# Problems in Binder Design: A Minibinder for a DUF4377 Domain-Containing Protein

The target is a DUF4377 domain-containing protein from Segatella, and the binder is a 70-residue minibinder.

Target sequence: MFASCLNDDDEPKDKQKTVTLYVSATTGERTGMTGTPHECMLIKEKGEKTWEPCEFNGIKGFTYEKGYEYELLATKTIYANPPADGSSYDYTLIKVVSKMAKGNE

Starting design: SNYNFEIDEEALKEFRREYRDFGGLFLKMVKLAKKIGPEEAYRELKKKYPKKLKPLKMILKIIREEAKKQ

Structure prediction before any mutation:
Amino acid sequence: MFASCLNDDDEPKDKQKTVTLYVSATTGERTGMTGTPHECMLIKEKGEKTWEPCEFNGIKGFTYEKGYEYELLATKTIYANPPADGSSYDYTLIKVVSKMAKGNE
Amino acid sequence: SNYNFEIDEEALKEFRREYRDFGGLFLKMVKLAKKIGPEEAYRELKKKYPKKLKPLKMILKIIREEAKKQ
């Protein structure tokens, strides 16, 4: 038991905020410990300049279709104390604002 | 002693491109490094997570670069 817990009243808590996500019609790849890339979505929070890889199941409640570009409204949960082998945040879909086919038919 | 540094958002994004599933490790390392320094934090977390050496080395590099800005 950690009897010396120092931050009872200041203990950080998970945070949630609503964000707009753009999802690319083209996929990217994610590399990790293995060095073997796998296909994933490319997403970007509104206001950010670069696309980031995101697993196909990485936005809860959302089903991605390659060849469509999306604007989504989503809840971003920012974890105060994520596990060492876990992401520091997750997304949950609120709604699909738009879905537009991008000529990869 | 305590150590002051701030992690640049772009450095965090570069880490996530390679090691997205290790965001928790990143936060644990930064928190510890602010308390005992990046070198000692690396040594402690290397012992606790010996199979996560690649992401730990990248985090250490990032912290060292941010600490130089002081």

Every structure and every outcome below is computed by a model; none has been measured in an experiment.

## Helix 1 and the loop that follows it

**Problem 1.** The first trial makes one mutation in the starting design, p.Arg16His, on helix 1. Arg16 forms a salt bridge with target Glu52, and it hydrogen-bonds to and packs against target Tyr89. Does p.Arg16His confer improved predicted recognition of the target?

Solution. Yes, recognition is predicted to improve, and by a large margin, so His16 is carried forward. His16 keeps only the packing on Tyr89. The neighbouring binder residue Arg17 now makes the salt bridge with Glu52 and packs on it, giving up its hydrogen bond to the backbone of target Trp51. A likely reason is that the aromatic histidine suits Tyr89 while Arg17 still answers the charge of Glu52.

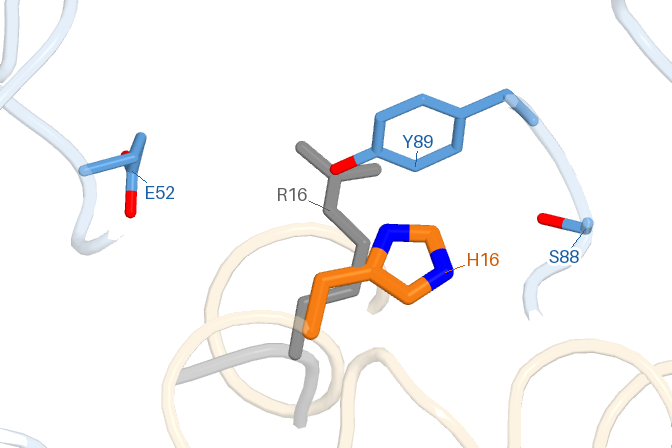
p.Arg16His in close-up, with the old side chain in gray, the new one in orange and target residues Glu52, Ser88 and Tyr89 in blue. Throughout, dashed lines are the polar contacts of just the one model drawn; the discussion ignores those that don't recur across predictions.

**Problem 2.** Two mutations are made together: p.Glu18Arg, at the end of helix 1, and p.Arg20Leu, in the loop after it. Glu18 only grazes target Arg30 and Gly32, while Arg20 packs on target Tyr89. Does the double variant still hold onto the target as well as before, by prediction?

Solution. No, it is predicted to hold on less well, and the running best stays as it is. Arg18 gains a hydrogen bond from its backbone to Arg30. Leu20 leaves Tyr89 and packs on target Arg30 and Glu55 instead. Leucine is a poor partner for these two charged residues, which may explain the loss, but the trial cannot separate the two mutations.

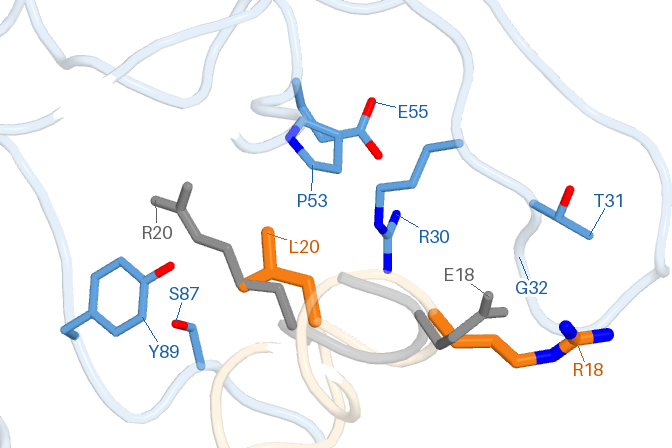
p.Glu18Arg and p.Arg20Leu in close-up, with target residues Arg30, Thr31, Gly32, Pro53, Glu55, Ser87 and Tyr89.

**Problem 3.** The next pair is p.Lys13Arg, on helix 1, and p.Arg20Phe, in the loop. Lys13 forms a salt bridge with target Glu48, and Arg20 packs on target Tyr89. Describe how the double variant is predicted to bind the target compared with the running best.

Solution. It is predicted to bind more weakly, and it is not carried forward. Yet Arg13 keeps the salt bridge with Glu48 and also packs on it, and Phe20 packs on target Arg30, Ser87 and Tyr89. The listed contacts do not explain the result, and neither mutation can be singled out.

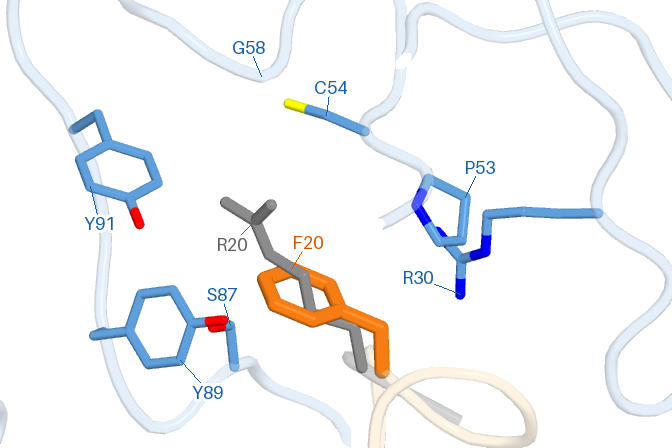
p.Arg20Phe in close-up, with target residues Arg30, Pro53, Cys54, Gly58, Ser87, Tyr89 and Tyr91.

**Problem 4.** Position 13 is changed alone, by p.Lys13Glu. As before, Lys13 pairs with target Glu48 through a salt bridge. Does p.Lys13Glu confer improved predicted recognition of the target?

Solution. No, recognition is predicted to worsen greatly, and Lys13 stays. The model no longer places the binder reliably, so there are no new contacts to read. The likely reason is charge: a glutamate here would face another glutamate, turning attraction into repulsion.

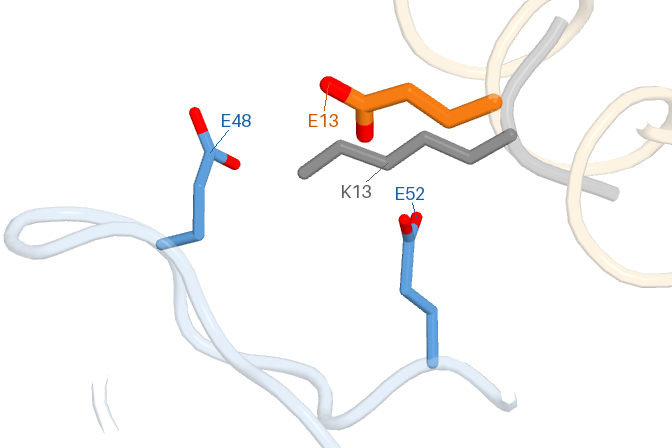
p.Lys13Glu in close-up, with target residues Glu48 and Glu52.

**Problem 5.** Two mutations are combined: p.Lys13Leu, on helix 1, and p.Tyr19Phe, in the loop. Lys13 holds its salt bridge with target Glu48, and Tyr19 packs on target Gly32 and Met33. Does the double variant still hold onto the target as well as before, by prediction?

Solution. No, it is predicted to hold on much less well, and the running best is unchanged. Leu13 makes only slight contact with target Glu48, Glu52 and Tyr89, and Arg17 loses both its packing on Glu52 and its salt bridge with it. Phe19 keeps the packing on Gly32 and Met33. The missing positive charge at position 13 probably contributes, though this trial alone does not clear p.Tyr19Phe.

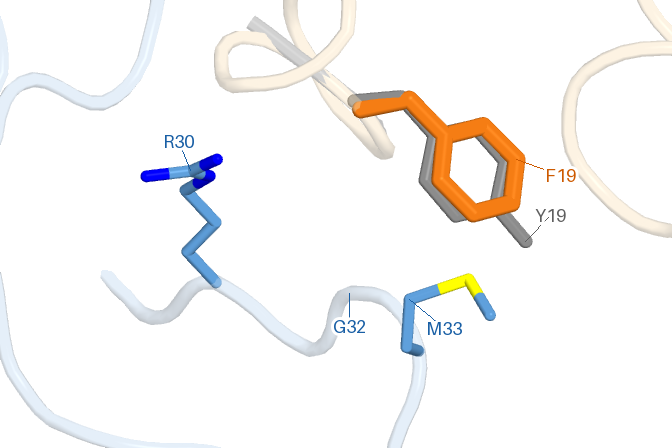
p.Tyr19Phe in close-up, with target residues Arg30, Gly32 and Met33.

**Problem 6.** The loop takes two mutations side by side, p.Tyr19Gly and p.Arg20Lys. Tyr19 packs on target Gly32 and Met33, and Arg20 packs on target Tyr89. Describe how the double variant is predicted to bind the target compared with the running best.

Solution. It is predicted to bind more weakly, and it is set aside. Lys20 does well on paper: it packs on target Ser87 and Tyr89, and hydrogen-bonds to Ser87 and to the backbone of Tyr89. Binder residues Phe15 and Lys54 also move onto Met33, and Glu18 forms a backbone-to-backbone hydrogen bond with it. Gly19, however, merely grazes Arg30 and Met33. Losing the tyrosine's bulk may outweigh the gains, but the pair is not separated.

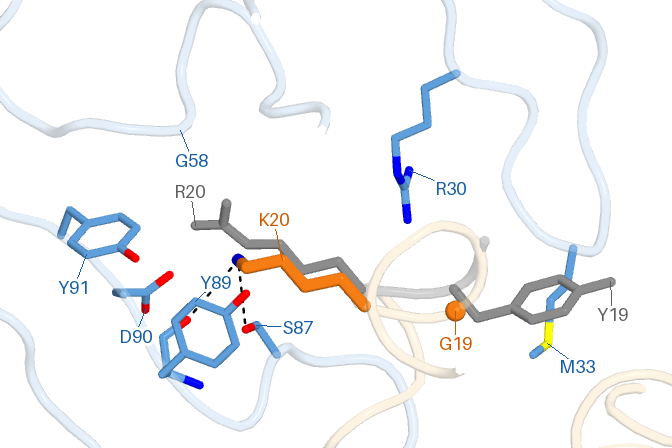
p.Tyr19Gly and p.Arg20Lys in close-up, with target residues Arg30, Met33, Gly58, Ser87, Tyr89, Asp90 and Tyr91.

**Problem 7.** The mutations are p.Glu18Thr, at the end of helix 1, and p.Asp21Leu, in the loop. Glu18 has slight contact with target Arg30 and Gly32. Asp21 shares a backbone-to-backbone hydrogen bond with target Gly86. Does this pair confer improved predicted recognition of the target?

Solution. No, recognition is predicted to worsen, and neither mutation is kept. Leu21 retains the backbone bond to Gly86, Thr18 barely reaches Arg30 and Thr31, and the backbone of His16 gains a hydrogen bond to Arg30. Tyr19 stops packing on Gly32. One possible reason is that leucine removes a negative charge from the neighbourhood of Arg30, but the two mutations are tested only together.

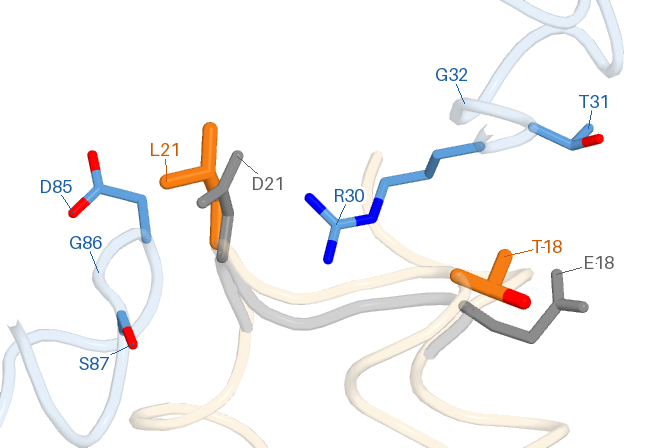
p.Glu18Thr and p.Asp21Leu in close-up, with target residues Arg30, Thr31, Gly32, Asp85, Gly86 and Ser87.

## The start of helix 2

**Problem 8.** p.Glu18Asn, on helix 1, is joined by p.Leu25Asn, near the start of helix 2. Glu18 touches target Arg30 and Gly32 only lightly. Leu25 packs on target Ala84 and shares a backbone-to-backbone hydrogen bond with it. Does the double variant still hold onto the target as well as before, by prediction?

Solution. No, it is predicted to hold on far less well, and the running best stands. The modelled position of the binder is too uncertain to read contacts from. A polar asparagine is a poor replacement for a leucine that packs on an alanine, which may be the main problem, though p.Glu18Asn cannot be ruled out.

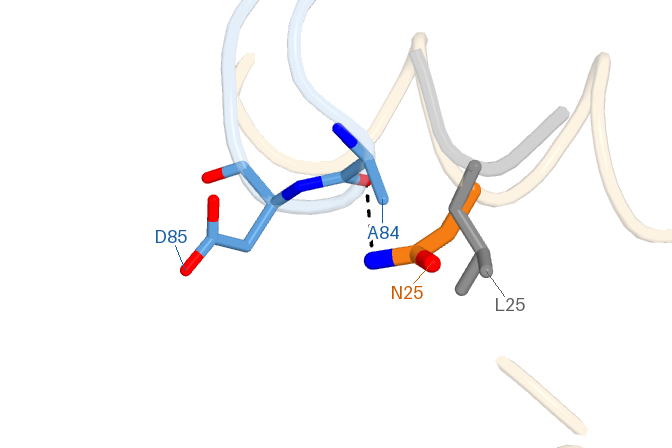
p.Leu25Asn in close-up, with target residues Ala84 and Asp85.

## The loop before helix 4, and helix 4 itself

**Problem 9.** A single mutation, p.Tyr49Ile, falls in the loop before helix 4. Tyr49 packs on target Ala84. Describe how the p.Tyr49Ile variant is predicted to bind the target compared with the running best.

Solution. It is predicted to bind more weakly, so Tyr49 stays. Ile49 has no lasting contact with the target. Leu27 picks up packing on target Ser88, but Arg17 loses its packing and salt bridge with Glu52, and Lys52 comes away from target Asp85. The likely reason is that isoleucine lacks the aromatic ring that covers Ala84.

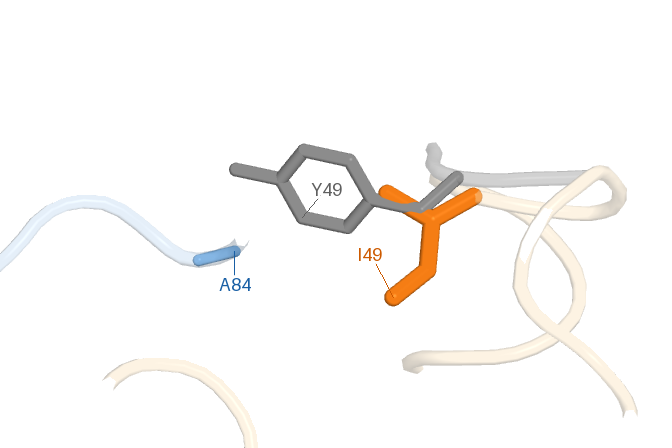
p.Tyr49Ile in close-up, with target residue Ala84.

**Problem 10.** The pair is p.Lys52Gln, in the same loop, and p.Pro55Glu, on helix 4. Lys52 packs on target Asp85, and Pro55 packs on target Met33. Does this pair confer improved predicted recognition of the target?

Solution. No, recognition is predicted to worsen greatly, and both old residues remain. The model gives no trustworthy placement, so the new contacts are unknown. A charged glutamate is a poor match for the greasy Met33, which may account for part of the loss; the share due to p.Lys52Gln is unresolved.

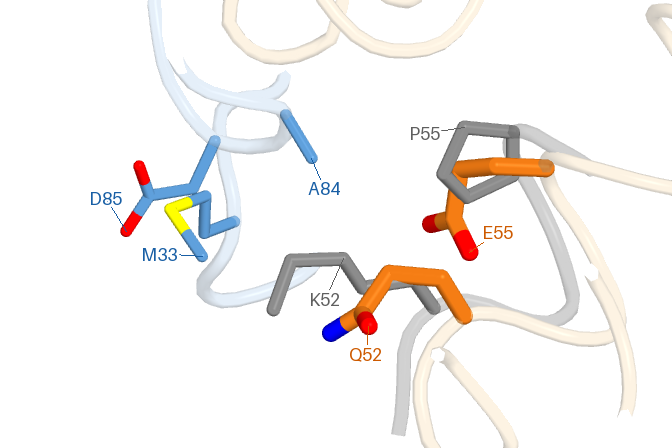
p.Lys52Gln and p.Pro55Glu in close-up, with target residues Met33, Ala84 and Asp85.

## Both loops together

**Problem 11.** p.Glu18Arg returns, this time with p.Lys52Tyr in the loop before helix 4. Glu18 only brushes target Arg30 and Gly32, and Lys52 packs on target Asp85. Does the double variant still hold onto the target as well as before, by prediction?

Solution. Yes, and it is predicted to do better, so Arg18 and Tyr52 both join the running best. Tyr52 packs on target Ala84 and Asp85 and hydrogen-bonds to Asp85. Arg18 forms a backbone-to-backbone hydrogen bond with Gly32. Arg20 gains hydrogen bonds to Ser87 and to the backbone of Tyr89, while Arg17 no longer packs on Glu52. Tyrosine offers both an aromatic surface and a polar group, which probably suits this spot, but the credit cannot be divided between the two mutations.

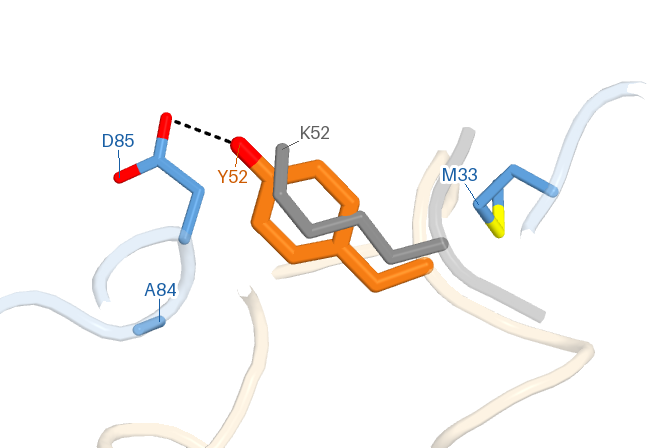
p.Lys52Tyr in close-up, with target residues Met33, Ala84 and Asp85.

**Problem 12.** The mutations are p.Glu10Asp, on helix 1, and p.Asp21Glu, in the loop after it. Glu10 barely meets target Thr50. Asp21 has its backbone-to-backbone hydrogen bond with target Gly86. Describe how the double variant is predicted to bind the target compared with the running best.

Solution. It is predicted to bind more tightly, and both mutations are carried forward. Glu21 keeps the backbone bond to Gly86 and adds a salt bridge with target Arg30. Asp10 has no steady contact. The longer acidic side chain at position 21 probably helps it pair with Arg30, although p.Glu10Asp is not tested apart from it.

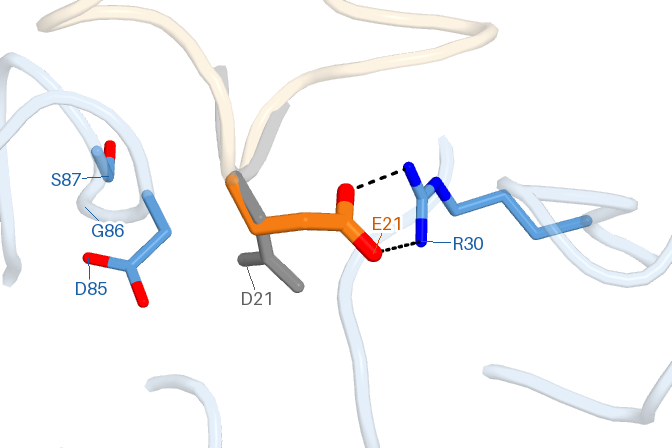
p.Asp21Glu in close-up, with target residues Arg30, Asp85, Gly86 and Ser87.

## Helix 1 and the start of helix 2, revisited

**Problem 13.** Position 13 changes alone once more, by p.Lys13Tyr. Lys13 still forms its salt bridge with target Glu48. Does p.Lys13Tyr confer improved predicted recognition of the target?

Solution. No, recognition is predicted to worsen, and Lys13 is retained. Tyr13 is far from idle: it packs on target Thr50, Trp51 and Glu52 and hydrogen-bonds to the backbone of Trp51. But Arg17 loses its salt bridge with Glu52, while Arg20 gains one there and gives up its hydrogen bond to Ser87 and its salt bridge with target Asp90. The likely reason is that tyrosine has no positive charge to offer Glu48.

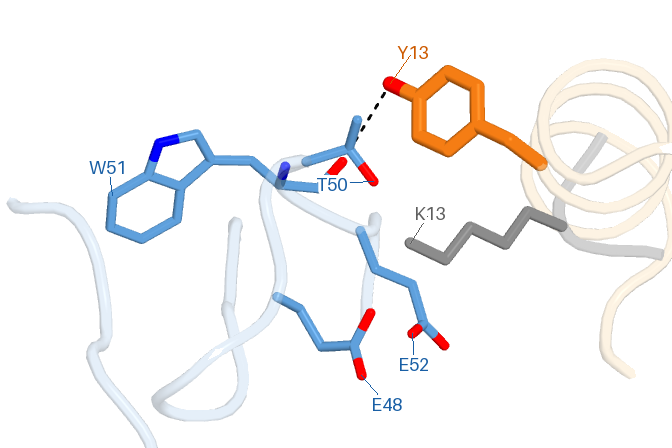
p.Lys13Tyr in close-up, with target residues Glu48, Thr50, Trp51 and Glu52.

**Problem 14.** p.Glu21Asp, in the loop, is paired with p.Leu25Phe, on helix 2. Glu21 has a salt bridge with target Arg30 and a backbone-to-backbone hydrogen bond with target Gly86. Leu25 packs on target Ala84 and shares a backbone-to-backbone hydrogen bond with it. Does the double variant still hold onto the target as well as before, by prediction?

Solution. No, it is predicted to hold on much less well, and the running best is kept. The binder's placement is again too uncertain to show new contacts. Phenylalanine may be too large for the place leucine fills, but shortening Glu21 could matter too, and the trial does not tell them apart.

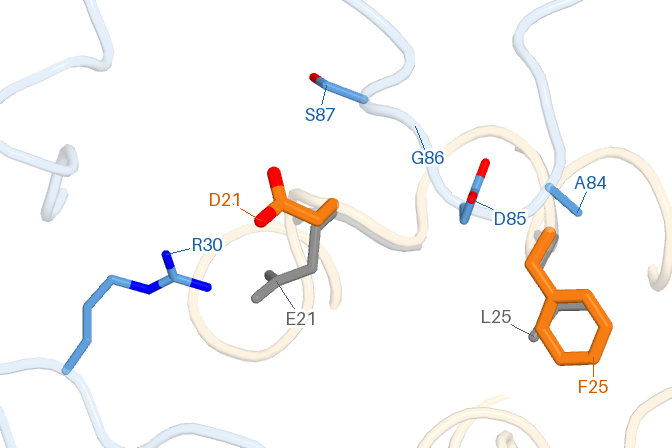
p.Glu21Asp and p.Leu25Phe in close-up, with target residues Arg30, Ala84, Asp85, Gly86 and Ser87.

**Problem 15.** p.Lys13Leu, seen earlier beside p.Tyr19Phe, is now made alone. Lys13 holds target Glu48 by a salt bridge. Describe how the p.Lys13Leu variant is predicted to bind the target compared with the running best.

Solution. It is predicted to bind more weakly, and Lys13 stays. Leu13 only skims target Thr50 and Glu52. Arg17 exchanges its salt bridge with Glu52 for a hydrogen bond to the backbone of Trp51, and Arg20 loses its hydrogen bond to Ser87. Leucine cannot replace the charge pairing with Glu48, which is the likely reason.

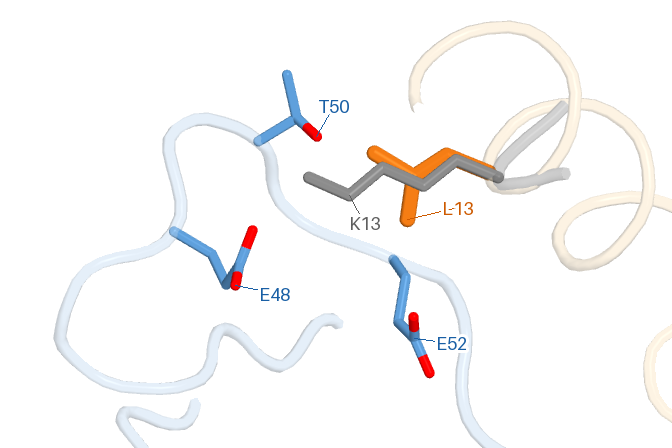
p.Lys13Leu in close-up, with target residues Glu48, Thr50 and Glu52.

## The side facing Met33 and Ala84

**Problem 16.** One mutation, p.Lys54Thr, is made on helix 4. Lys54 has only slight contact with target Met33. Does p.Lys54Thr confer improved predicted recognition of the target?

Solution. No; recognition is predicted to be about the same, and the running best keeps Lys54. Thr54 touches Met33 just as lightly. A side chain that contributes so little contact can probably be exchanged at little cost.

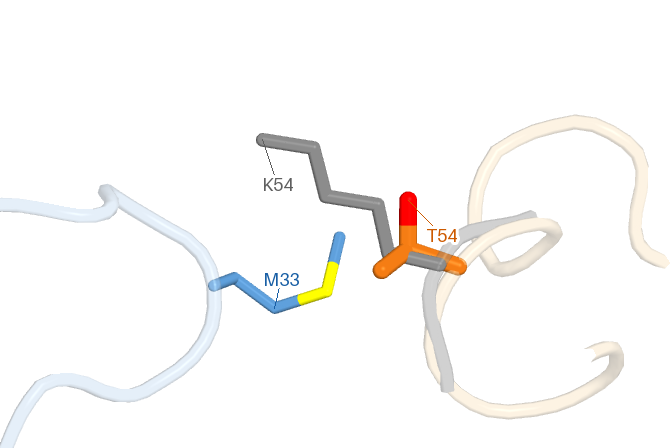
p.Lys54Thr in close-up, with target residue Met33.

**Problem 17.** Position 49 is tried again, with p.Tyr49His. Tyr49 packs on target Ala84. Does the p.Tyr49His variant still hold onto the target as well as before, by prediction?

Solution. Yes, about equally well, but with no gain the running best keeps Tyr49. His49 also packs on Ala84. Both residues are aromatic, which probably explains why this exchange is tolerated when isoleucine is not.

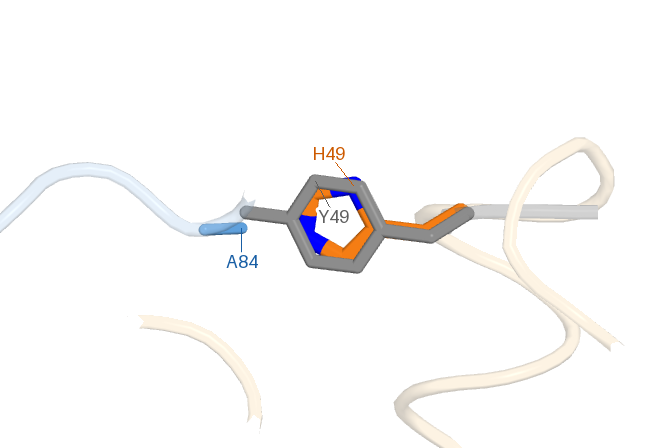
p.Tyr49His in close-up, with target residue Ala84.

**Problem 18.** The pair is p.Phe22Val, in the loop after helix 1, and p.Leu25Ile, on helix 2. Phe22 packs on target Met33 and Asp85. Leu25 packs on target Ala84, with a backbone-to-backbone hydrogen bond to it. Describe how the double variant is predicted to bind the target compared with the running best.

Solution. It is predicted to bind more weakly, and it is not adopted. Val22 and Ile25 keep the contacts of the residues they replace. Elsewhere, Glu21 gains a backbone-to-backbone hydrogen bond with Ser87, and Tyr52 packs on Met33 but loses its hydrogen bond to Asp85. Valine's smaller surface may cover Met33 less well, though the contacts do not settle the matter.

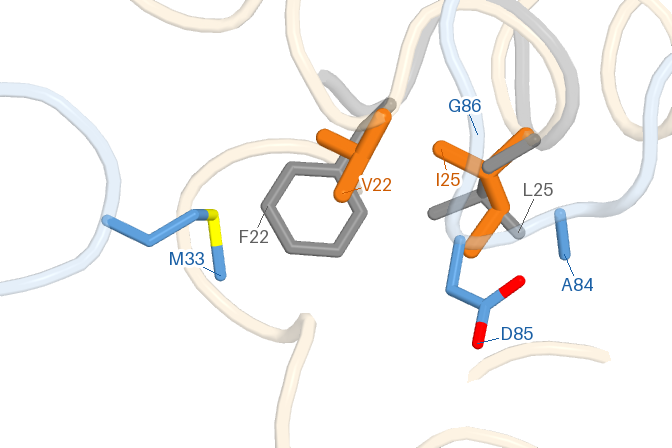
p.Phe22Val and p.Leu25Ile in close-up, with target residues Met33, Ala84, Asp85 and Gly86.

## The finished interface

The overall best is the running best set by p.Glu10Asp and p.Asp21Glu. It differs from the starting design by those two mutations plus p.Arg16His, p.Glu18Arg and p.Lys52Tyr, and its predicted advantage over the start is large.

Final design: SNYNFEIDEDALKEFHRRYREFGGLFLKMVKLAKKIGPEEAYRELKKKYPKYLKPLKMILKIIREEAKKQ

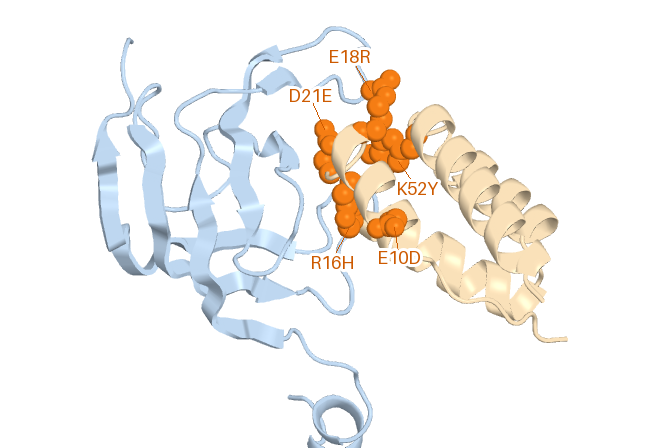
The whole final complex, with the target in pale blue, the binder in pale orange and the side chains that differ from the start as orange spheres.

## What this target wants from a binder

The predictions favor a positive charge on helix 1 facing Glu48. Lysine at position 13 outranks leucine, tyrosine and, by the widest margin, glutamate; arginine is tried only alongside another mutation, so it remains open. Nearby, histidine at 16 suits Tyr89 while Arg17 pairs with Glu52.

In the loop after helix 1, the predictions favor tyrosine at 19, arginine at 20, glutamate at 21 and phenylalanine at 22. Together they reach Met33, Ser87, Tyr89, Asp90 and Arg30. The replacements tried at these positions lose only as members of pairs, so the preferences are tentative. Leucine at 25 has the same standing: asparagine, phenylalanine and isoleucine all appear in losing pairs. Next to it, Gly23 and Gly24 bond to Gly86 through their backbones and are never varied.

Before helix 4, an aromatic residue at 49 is favored against Ala84, and tyrosine at 52 looks good beside Asp85, though it arrives together with Arg18. Position 54 seems free to vary.

What to avoid, by these predictions, is a negative charge facing Glu48 and the loss of the aromatic ring over Ala84. A polar residue at 25 or a charged one at 55, against Met33, also looks risky, with less certainty.